# Substitutions in a minibinder against 2-iminobutanoate/2-iminopropanoate deaminase

The target is 2-iminobutanoate/2-iminopropanoate deaminase from leotiomyceta, or possibly one domain of it.

Target sequence: MTEYTGPLTSLGLRYINAPGIGEKLSPLYNISSVIVIPPTATVYETCGHTGCNIDIEYPEGLREEILLAFKNVENALLAAGVKQGWQAVYKMTTYHVGPIEEHSAGLDEAIGHYLGANRPAWCGVCVASLTGPARLEITVSAAVVHPQPST

Starting binder, the first template: GPAEEFDPTLGIMVITFEAGDQYQITVYRNKKYMTIQIYDEDTEDVEFVNFRISKDDPNYDELSDDEEVEVIKDIVKDVLEDNGIDSDTLRLAQ

Folding the sequences together gives this model.
Amino acid sequence: MTEYTGPLTSLGLRYINAPGIGEKLSPLYNISSVIVIPPTATVYETCGHTGCNIDIEYPEGLREEILLAFKNVENALLAAGVKQGWQAVYKMTTYHVGPIEEHSAGLDEAIGHYLGANRPAWCGVCVASLTGPARLEITVSAAVVHPQPST
Amino acid sequence: GPAEEFDPTLGIMVITFEAGDQYQITVYRNKKYMTIQIYDEDTEDVEFVNFRISKDDPNYDELSDDEEVEVIKDIVKDVLEDNGIDSDTLRLAQ
Repeated sequence: MTEYTGPLTSLGLRYINAPGIGEKLSPLYNISSVIVIPPTATVYETCGHTGCNIDIEYPEGLREEILLAFKNVENALLAAGVKQGWQAVYKMTTYHVGPIEEHSAGLDEAIGHYLGANRPAWCGVCVASLTGPARLEITVSAAVVHPQPST
Repeated sequence: GPAEEFDPTLGIMVITFEAGDQYQITVYRNKKYMTIQIYDEDTEDVEFVNFRISKDDPNYDELSDDEEVEVIKDIVKDVLEDNGIDSDTLRLAQ
């Protein structure tokens, strides 16, 4: 078992990669095999977020849609009081319309902008369709460990 | 896929800085991405700034560990200034 150190580590979570294949896949796909959540964490679960604006309009470009979906997740986390945003995300599921290879460039840019060195437990799959013209939908789980009040 | 040259037990470089008495900065850097965490000890707030590591810098992979720390320190200075924090007090933590 190999333990990664990243932004979740500073929040009290642990990144574990299974020996062999887990260790190989982690840097290749920016994932962790397992995230350990301490029993003192508050867990936050979002609904699915697509890359629409306030008027429920979708960008024509896939890149812009992907970035907006990540921004919408960030806004949801902030609204729930998760100040750490994407750096508190320990699990992400992404649903893609079309060949996933077409999403690669936009996903790489979104990872760099929103996740940085955070390697969540990430599962991405292709689906036949999403709501309206959506090409990406994201659901995440986040965790925050609250210190006990001192005084 | 690309070759996996990272140390599997770490897979990351972690560097800690301080700015004055108020800020602790932690840098998490892997091969492709970097996160700079700014912790404000007075407010207990945290800020994160993320980067994709550019492959357009032809000399980056040739840097020693000490040279890489100095490059990262310069990036941290820019981030502190963008956040309105005095970067002149920035120092590598113990």

All structures and binding outcomes here are computed predictions, not measurements.

## Candidate 1: F51N/R52H

Judged against the template, F51N/R52H confers weaker predicted binding. The binder's R52 forms a salt bridge with target D108, which the shorter, mostly neutral histidine hardly reaches. Position 51 only grazes target G112 with either residue. The lost charge pair is a plausible cause, though the two substitutions are not tested separately.

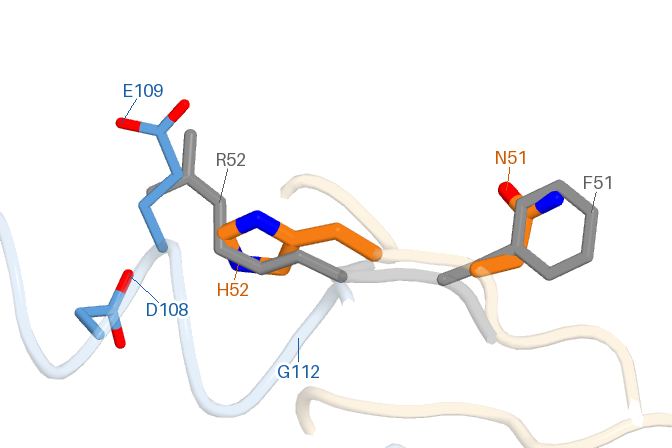
R52H and F51N near target D108, E109 and G112, with old side chains in gray, new ones in orange and target residues in blue. These views use one predicted model apiece and draw its polar contacts as dashes; the description keeps to bonds found in a majority of the models.

## Candidate 2: T35W

The T35W variant shows far poorer predicted binding. In the template, T35 on strand 4 rests against target P7 and hydrogen-bonds to the backbone of target A117. With tryptophan, the binder cannot be placed reliably, which suggests that the large ring does not fit this site.

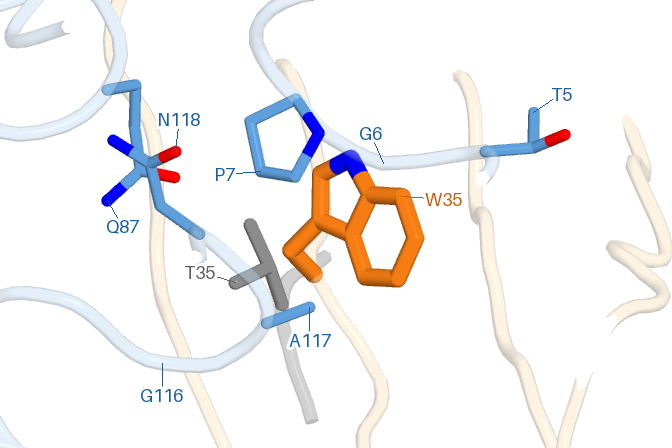
T35W with target residues including P7, G116 and A117.

## Candidate 3: P8K/Q37M

In the presence of P8K/Q37M, modelled binding appears essentially unaffected, and the template stays. Binder loop position 8 loses its contact with target E23. On strand 4, methionine replaces glutamine's hydrogen bond to target S10 with simple packing. Neither original interaction seems essential.

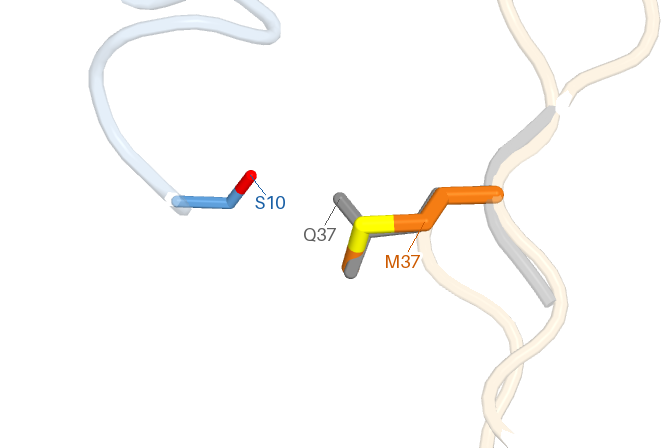
Q37M beside target S10.

## Candidate 4: V46I

Introducing V46I into the binder keeps its predicted affinity about level. V46 on strand 5 just brushes target Q84, and isoleucine brushes target L11 instead. The binder's F48 picks up target P7 without evident benefit, and the substitution is not kept.

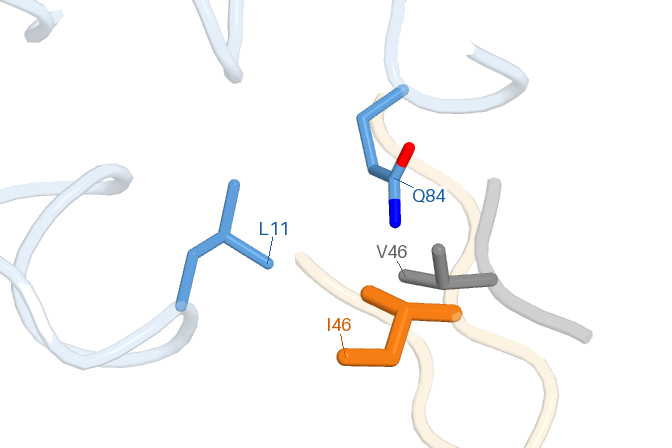
V46I with target L11 and Q84.

## Candidate 5: Y28K

With Y28K, predicted binding deteriorates sharply relative to the template. The binder's Y28 on strand 3 lies across target T5, G6 and P7, whereas the lysine variant has no dependable placement. Glycine and proline offer a good surface for an aromatic ring, and a flexible, charged chain probably covers it poorly.

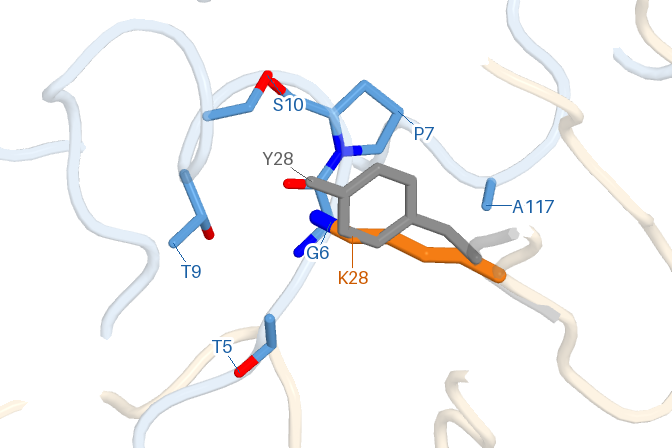
Y28K laid onto the earlier design's pose, near target T5, G6 and P7.

## Candidate 6: P8Y

Compared with the template, P8Y confers no real change in predicted binding and is left behind. Like lysine before it, tyrosine gives up proline's contact with target E23 and finds no lasting replacement. This single substitution supports the idea that the contact is dispensable.

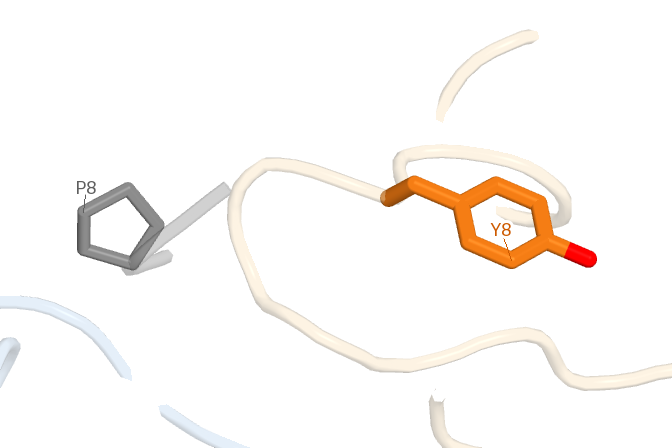
P8Y, with the old binder laid onto the new pose and no target residue close enough to draw.

## Candidate 7: F6W/N50Y

The F6W/N50Y variant shows much poorer computed binding and has no reliable pose. In the template, F6 only skims target P27, but N50 on strand 5 hydrogen-bonds to the target's Q87 and the backbone of H113 and Y114, while resting on G116. Disrupting that compact polar network is the likelier cause, although F6W may contribute.

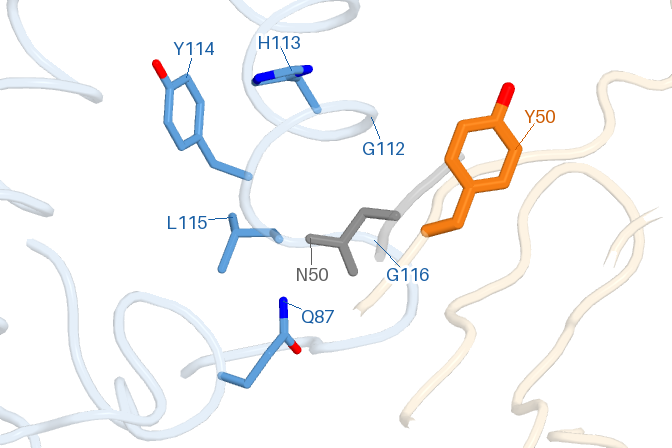
N50Y laid onto the earlier design's pose, near target Q87, H113, Y114 and G116.

## Candidate 8: V14I/Y28H

With V14I/Y28H present, predicted binding appears diminished. Binder position 14 keeps its contact with target T5. H28 still covers target G6 and P7 but loses T5, and it hydrogen-bonds to target S10 while the binder's Q37 stops doing so. The smaller ring may be responsible, but V14I cannot be excluded.

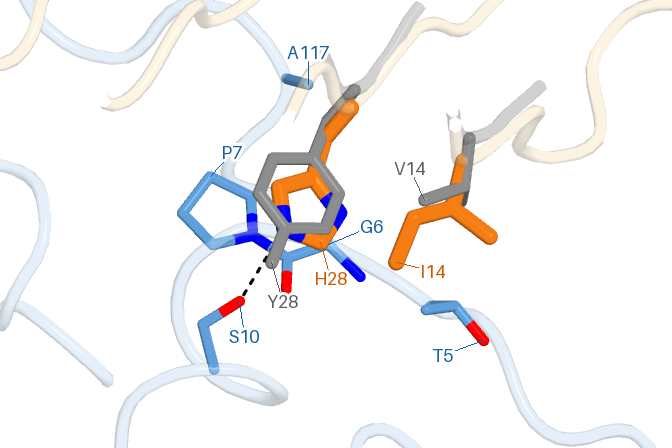
Y28H and V14I near target T5, G6, P7 and S10.

## Candidate 9: K32N/F48L

Introducing K32N/F48L greatly lowers the binder's predicted affinity. Loop position 32 loses a faint contact with target L28, and binder Y33 loses target N30. On strand 5, leucine still meets target Q84 and Q87, as phenylalanine does. The missing ring or positive charge could matter, but these modest contact changes do not explain so large a drop.

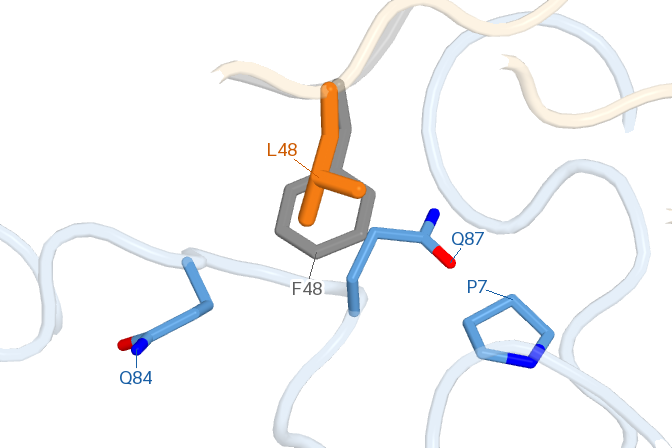
F48L with target P7, Q84 and Q87.

## Candidate 10: L10N

With L10N, predicted binding stays about level, so the starting design remains the template. The binder's loop residue L10 only grazes target E3 and Y4. Asparagine comes near target Y4, N17, E23, P27 and R119, but just as loosely, so little seems to be gained or lost.

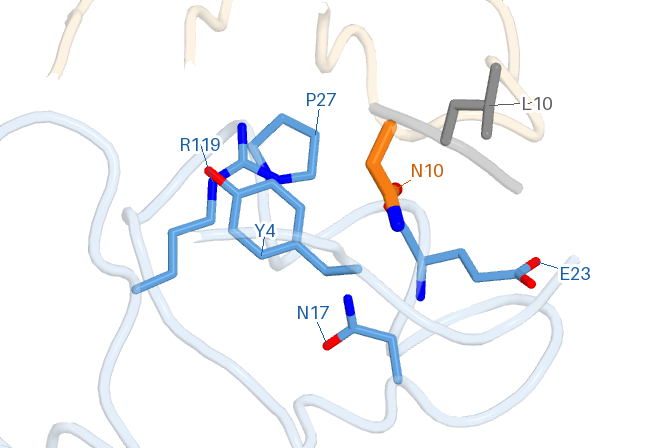
L10N, with the old binder laid onto the new pose, near target Y4, N17, E23, P27 and R119.

## Candidate 11: E4M/Y33I

Judged against the template, E4M/Y33I confers improved predicted binding and becomes the new template. Binder position 4, on strand 1, has no stable target contact before or after. On strand 4, isoleucine loses tyrosine's hydrogen bond to target D108 and its packing with target N30 and I111, keeps G112 and G116, and adds A117.

The pose also shifts. Binder T9 and L10 gain target E23 and N17 respectively, and binder Y28 hydrogen-bonds to the backbone of target G6. Meanwhile binder V14, N30 and T35 release target T5, Y4 and P7 respectively. This candidate alone cannot tell us which substitution helps.

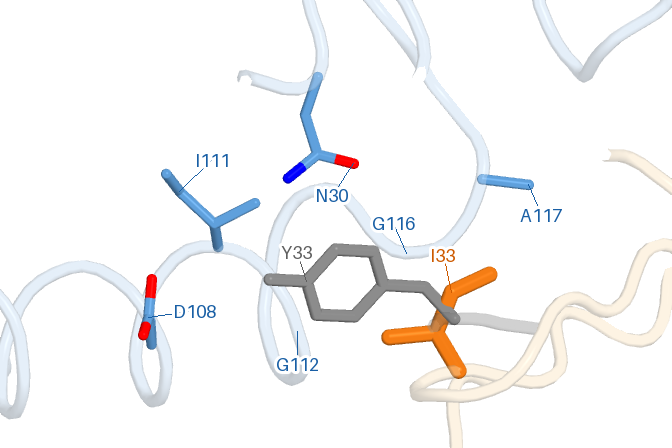
Y33I with target N30, D108, I111, G112, G116 and A117.

## Candidate 12: L10Q/R52K

The L10Q/R52K variant shows far poorer predicted binding. In the new template, L10 nestles against target T2, Y4, N17 and E23. Glutamine keeps T2 and Y4, loses E23 and hydrogen-bonds to target N17 and S26. The binder's R52 lies against target E109 and G112, whereas lysine holds no lasting contact. The added hydrogen bonds apparently fail to offset the losses, and either substitution could be responsible.

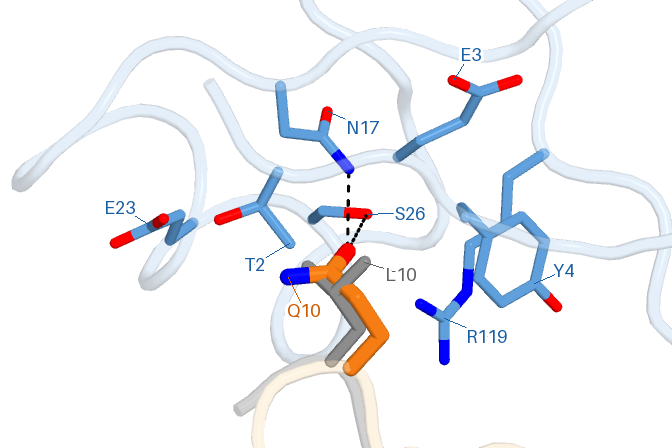
L10Q near target T2, Y4, N17, E23 and S26.

## Candidate 13: L10N/Q37E

In the presence of L10N/Q37E, computed binding appears largely unaffected, and the pair is not adopted. The binder's N10 loses packing with target T2 and E23, but keeps Y4, hydrogen-bonds to N17 and retains its backbone bond to R119. Binder E37 bonds to target S10 just as glutamine does. Position 10 therefore seems not to require a hydrophobic residue.

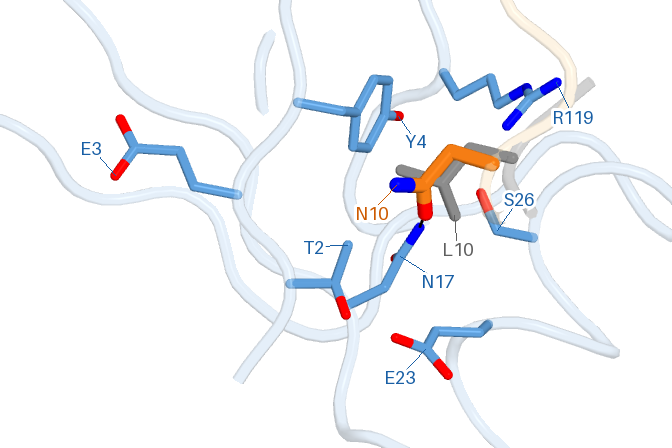
L10N near target T2, Y4, N17, E23 and R119.

## Candidate 14: I33Y

Introducing I33Y raises the binder's predicted affinity, giving a new template that retains only E4M. The restored tyrosine gives up target A117, but again touches target N30 and I111 and hydrogen-bonds to D108. Binder V14 and N30 also recover target T5 and Y4. Tyrosine probably suits this site because it offers both a broad ring and a hydroxyl that reaches the carboxylate. The earlier gain thus points to E4M.

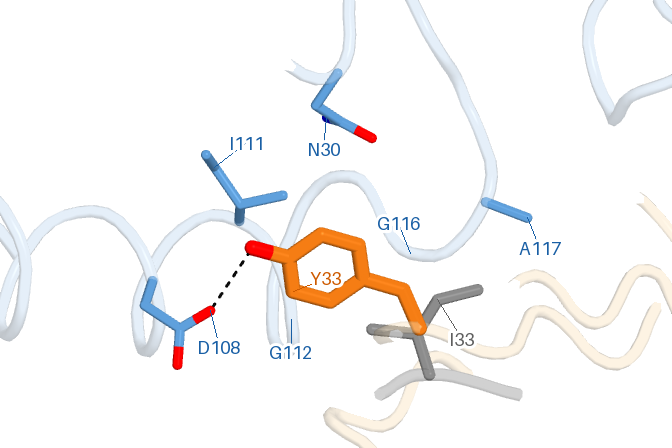
I33Y with target N30, D108, I111, G112, G116 and A117.

## Candidate 15: M4Y

With M4Y, predicted binding deteriorates relative to the template. Neither methionine nor tyrosine at binder position 4 engages the target consistently, so the contacts do not explain the difference. An indirect effect on the binder's conformation is possible.

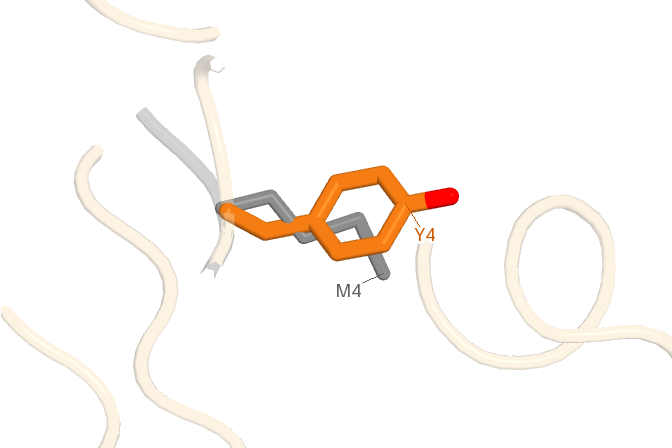
M4Y, with no target residue close enough to draw.

## Candidate 16: L10Q/K31P

Against the template, L10Q/K31P confers diminished predicted binding. The binder's Q10 hydrogen-bonds to target N17, but lacks leucine's packing with target E3 and its backbone bond to target R119. In another binder loop, P31 grazes R119, where lysine has no stable contact. Either the lost interactions or proline's rigidity could account for the decline.

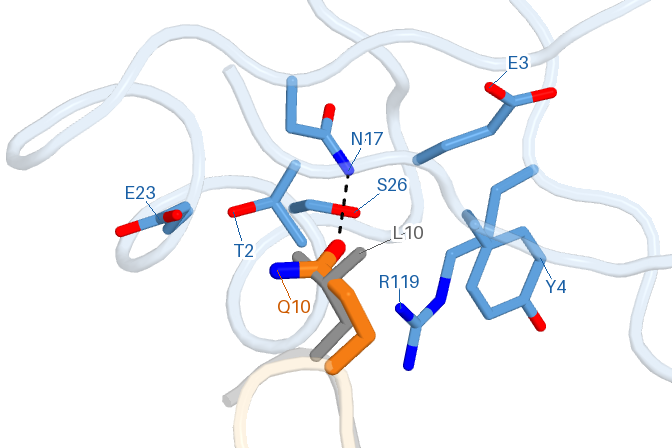
L10Q near target T2, E3, Y4, N17 and R119.

## Candidate 17: Y28F

The Y28F variant shows essentially unchanged predicted binding, and the template keeps tyrosine. Phenylalanine covers the same target T5, G6 and P7, although a backbone hydrogen bond between binder F51 and target G112 disappears. Together with the lysine and histidine results, this suggests that the six-membered ring matters more than the hydroxyl.

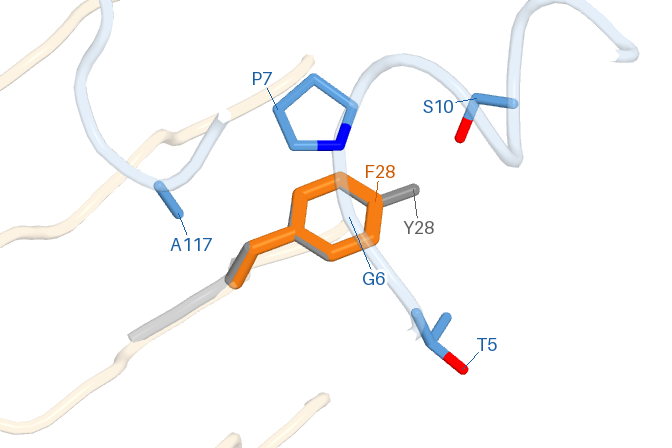
Y28F near target T5, G6 and P7.

## Candidate 18: I12N/N83L

With I12N/N83L present, modelled binding appears diminished. On strand 2, the binder's N12 keeps isoleucine's contact with target Y4 and adds a hydrogen bond to the backbone of target T5, but binder L10 loses target E3 and N17. Position 83, in the binder's helix, has no persistent target contact either way. Looser loop packing may outweigh the new bond, though N83L could act indirectly.

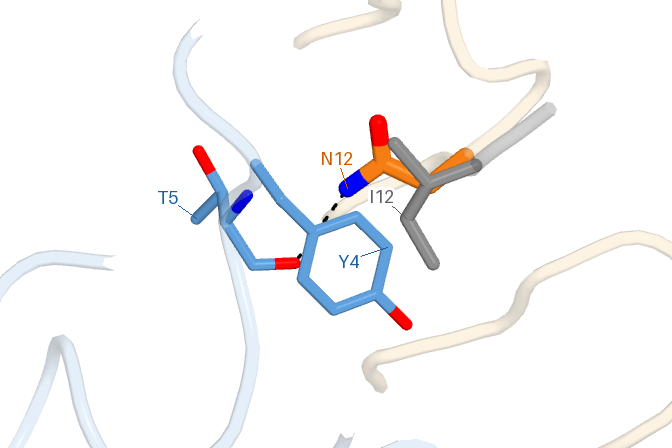
I12N with target Y4 and T5.

## What this target wants from a binder

The best design is candidate 14, which differs from the start only by E4M yet is predicted to bind far better.

Final sequence: GPAMEFDPTLGIMVITFEAGDQYQITVYRNKKYMTIQIYDEDTEDVEFVNFRISKDDPNYDELSDDEEVEVIKDIVKDVLEDNGIDSDTLRLAQ

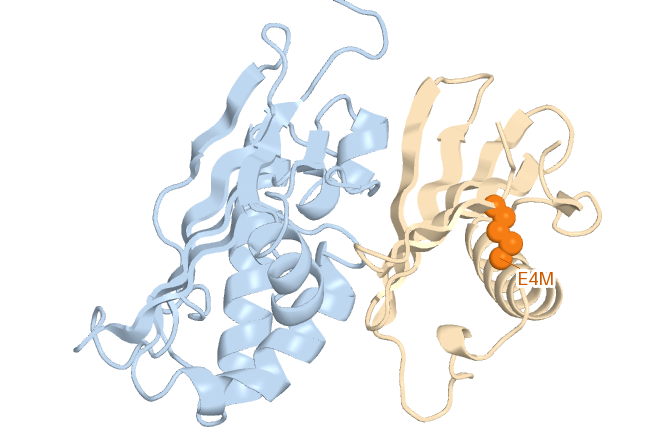
The whole final complex, with the target in pale blue, the binder in pale orange and the E4M side chain as orange spheres.

The predictions favor methionine over glutamate or tyrosine at binder position 4. Its effect seems indirect and accompanies closer engagement of the nearby loop, where T9 meets target E23 and L10 meets target T2, E3, Y4 and N17, with a backbone bond to R119.

On the binder's strands, they favor tyrosine or phenylalanine at 28 over target T5 to P7, tyrosine at 33 reaching target D108, and a small residue such as threonine at 35. Evidence from paired substitutions, which is less certain, supports keeping aromatic F48, compact polar N50, and positively charged K32 and R52, both of which form salt bridges with target D108 in the final model.

Binder positions 8, 37 and 46 tolerate the substitutions tried, and position 10 accepts asparagine, though both pairs containing L10Q fare worse. The predictions argue against lysine at 28, against bulky rings at 35 and probably 50, and against assuming that a new hydrogen bond will repay lost packing.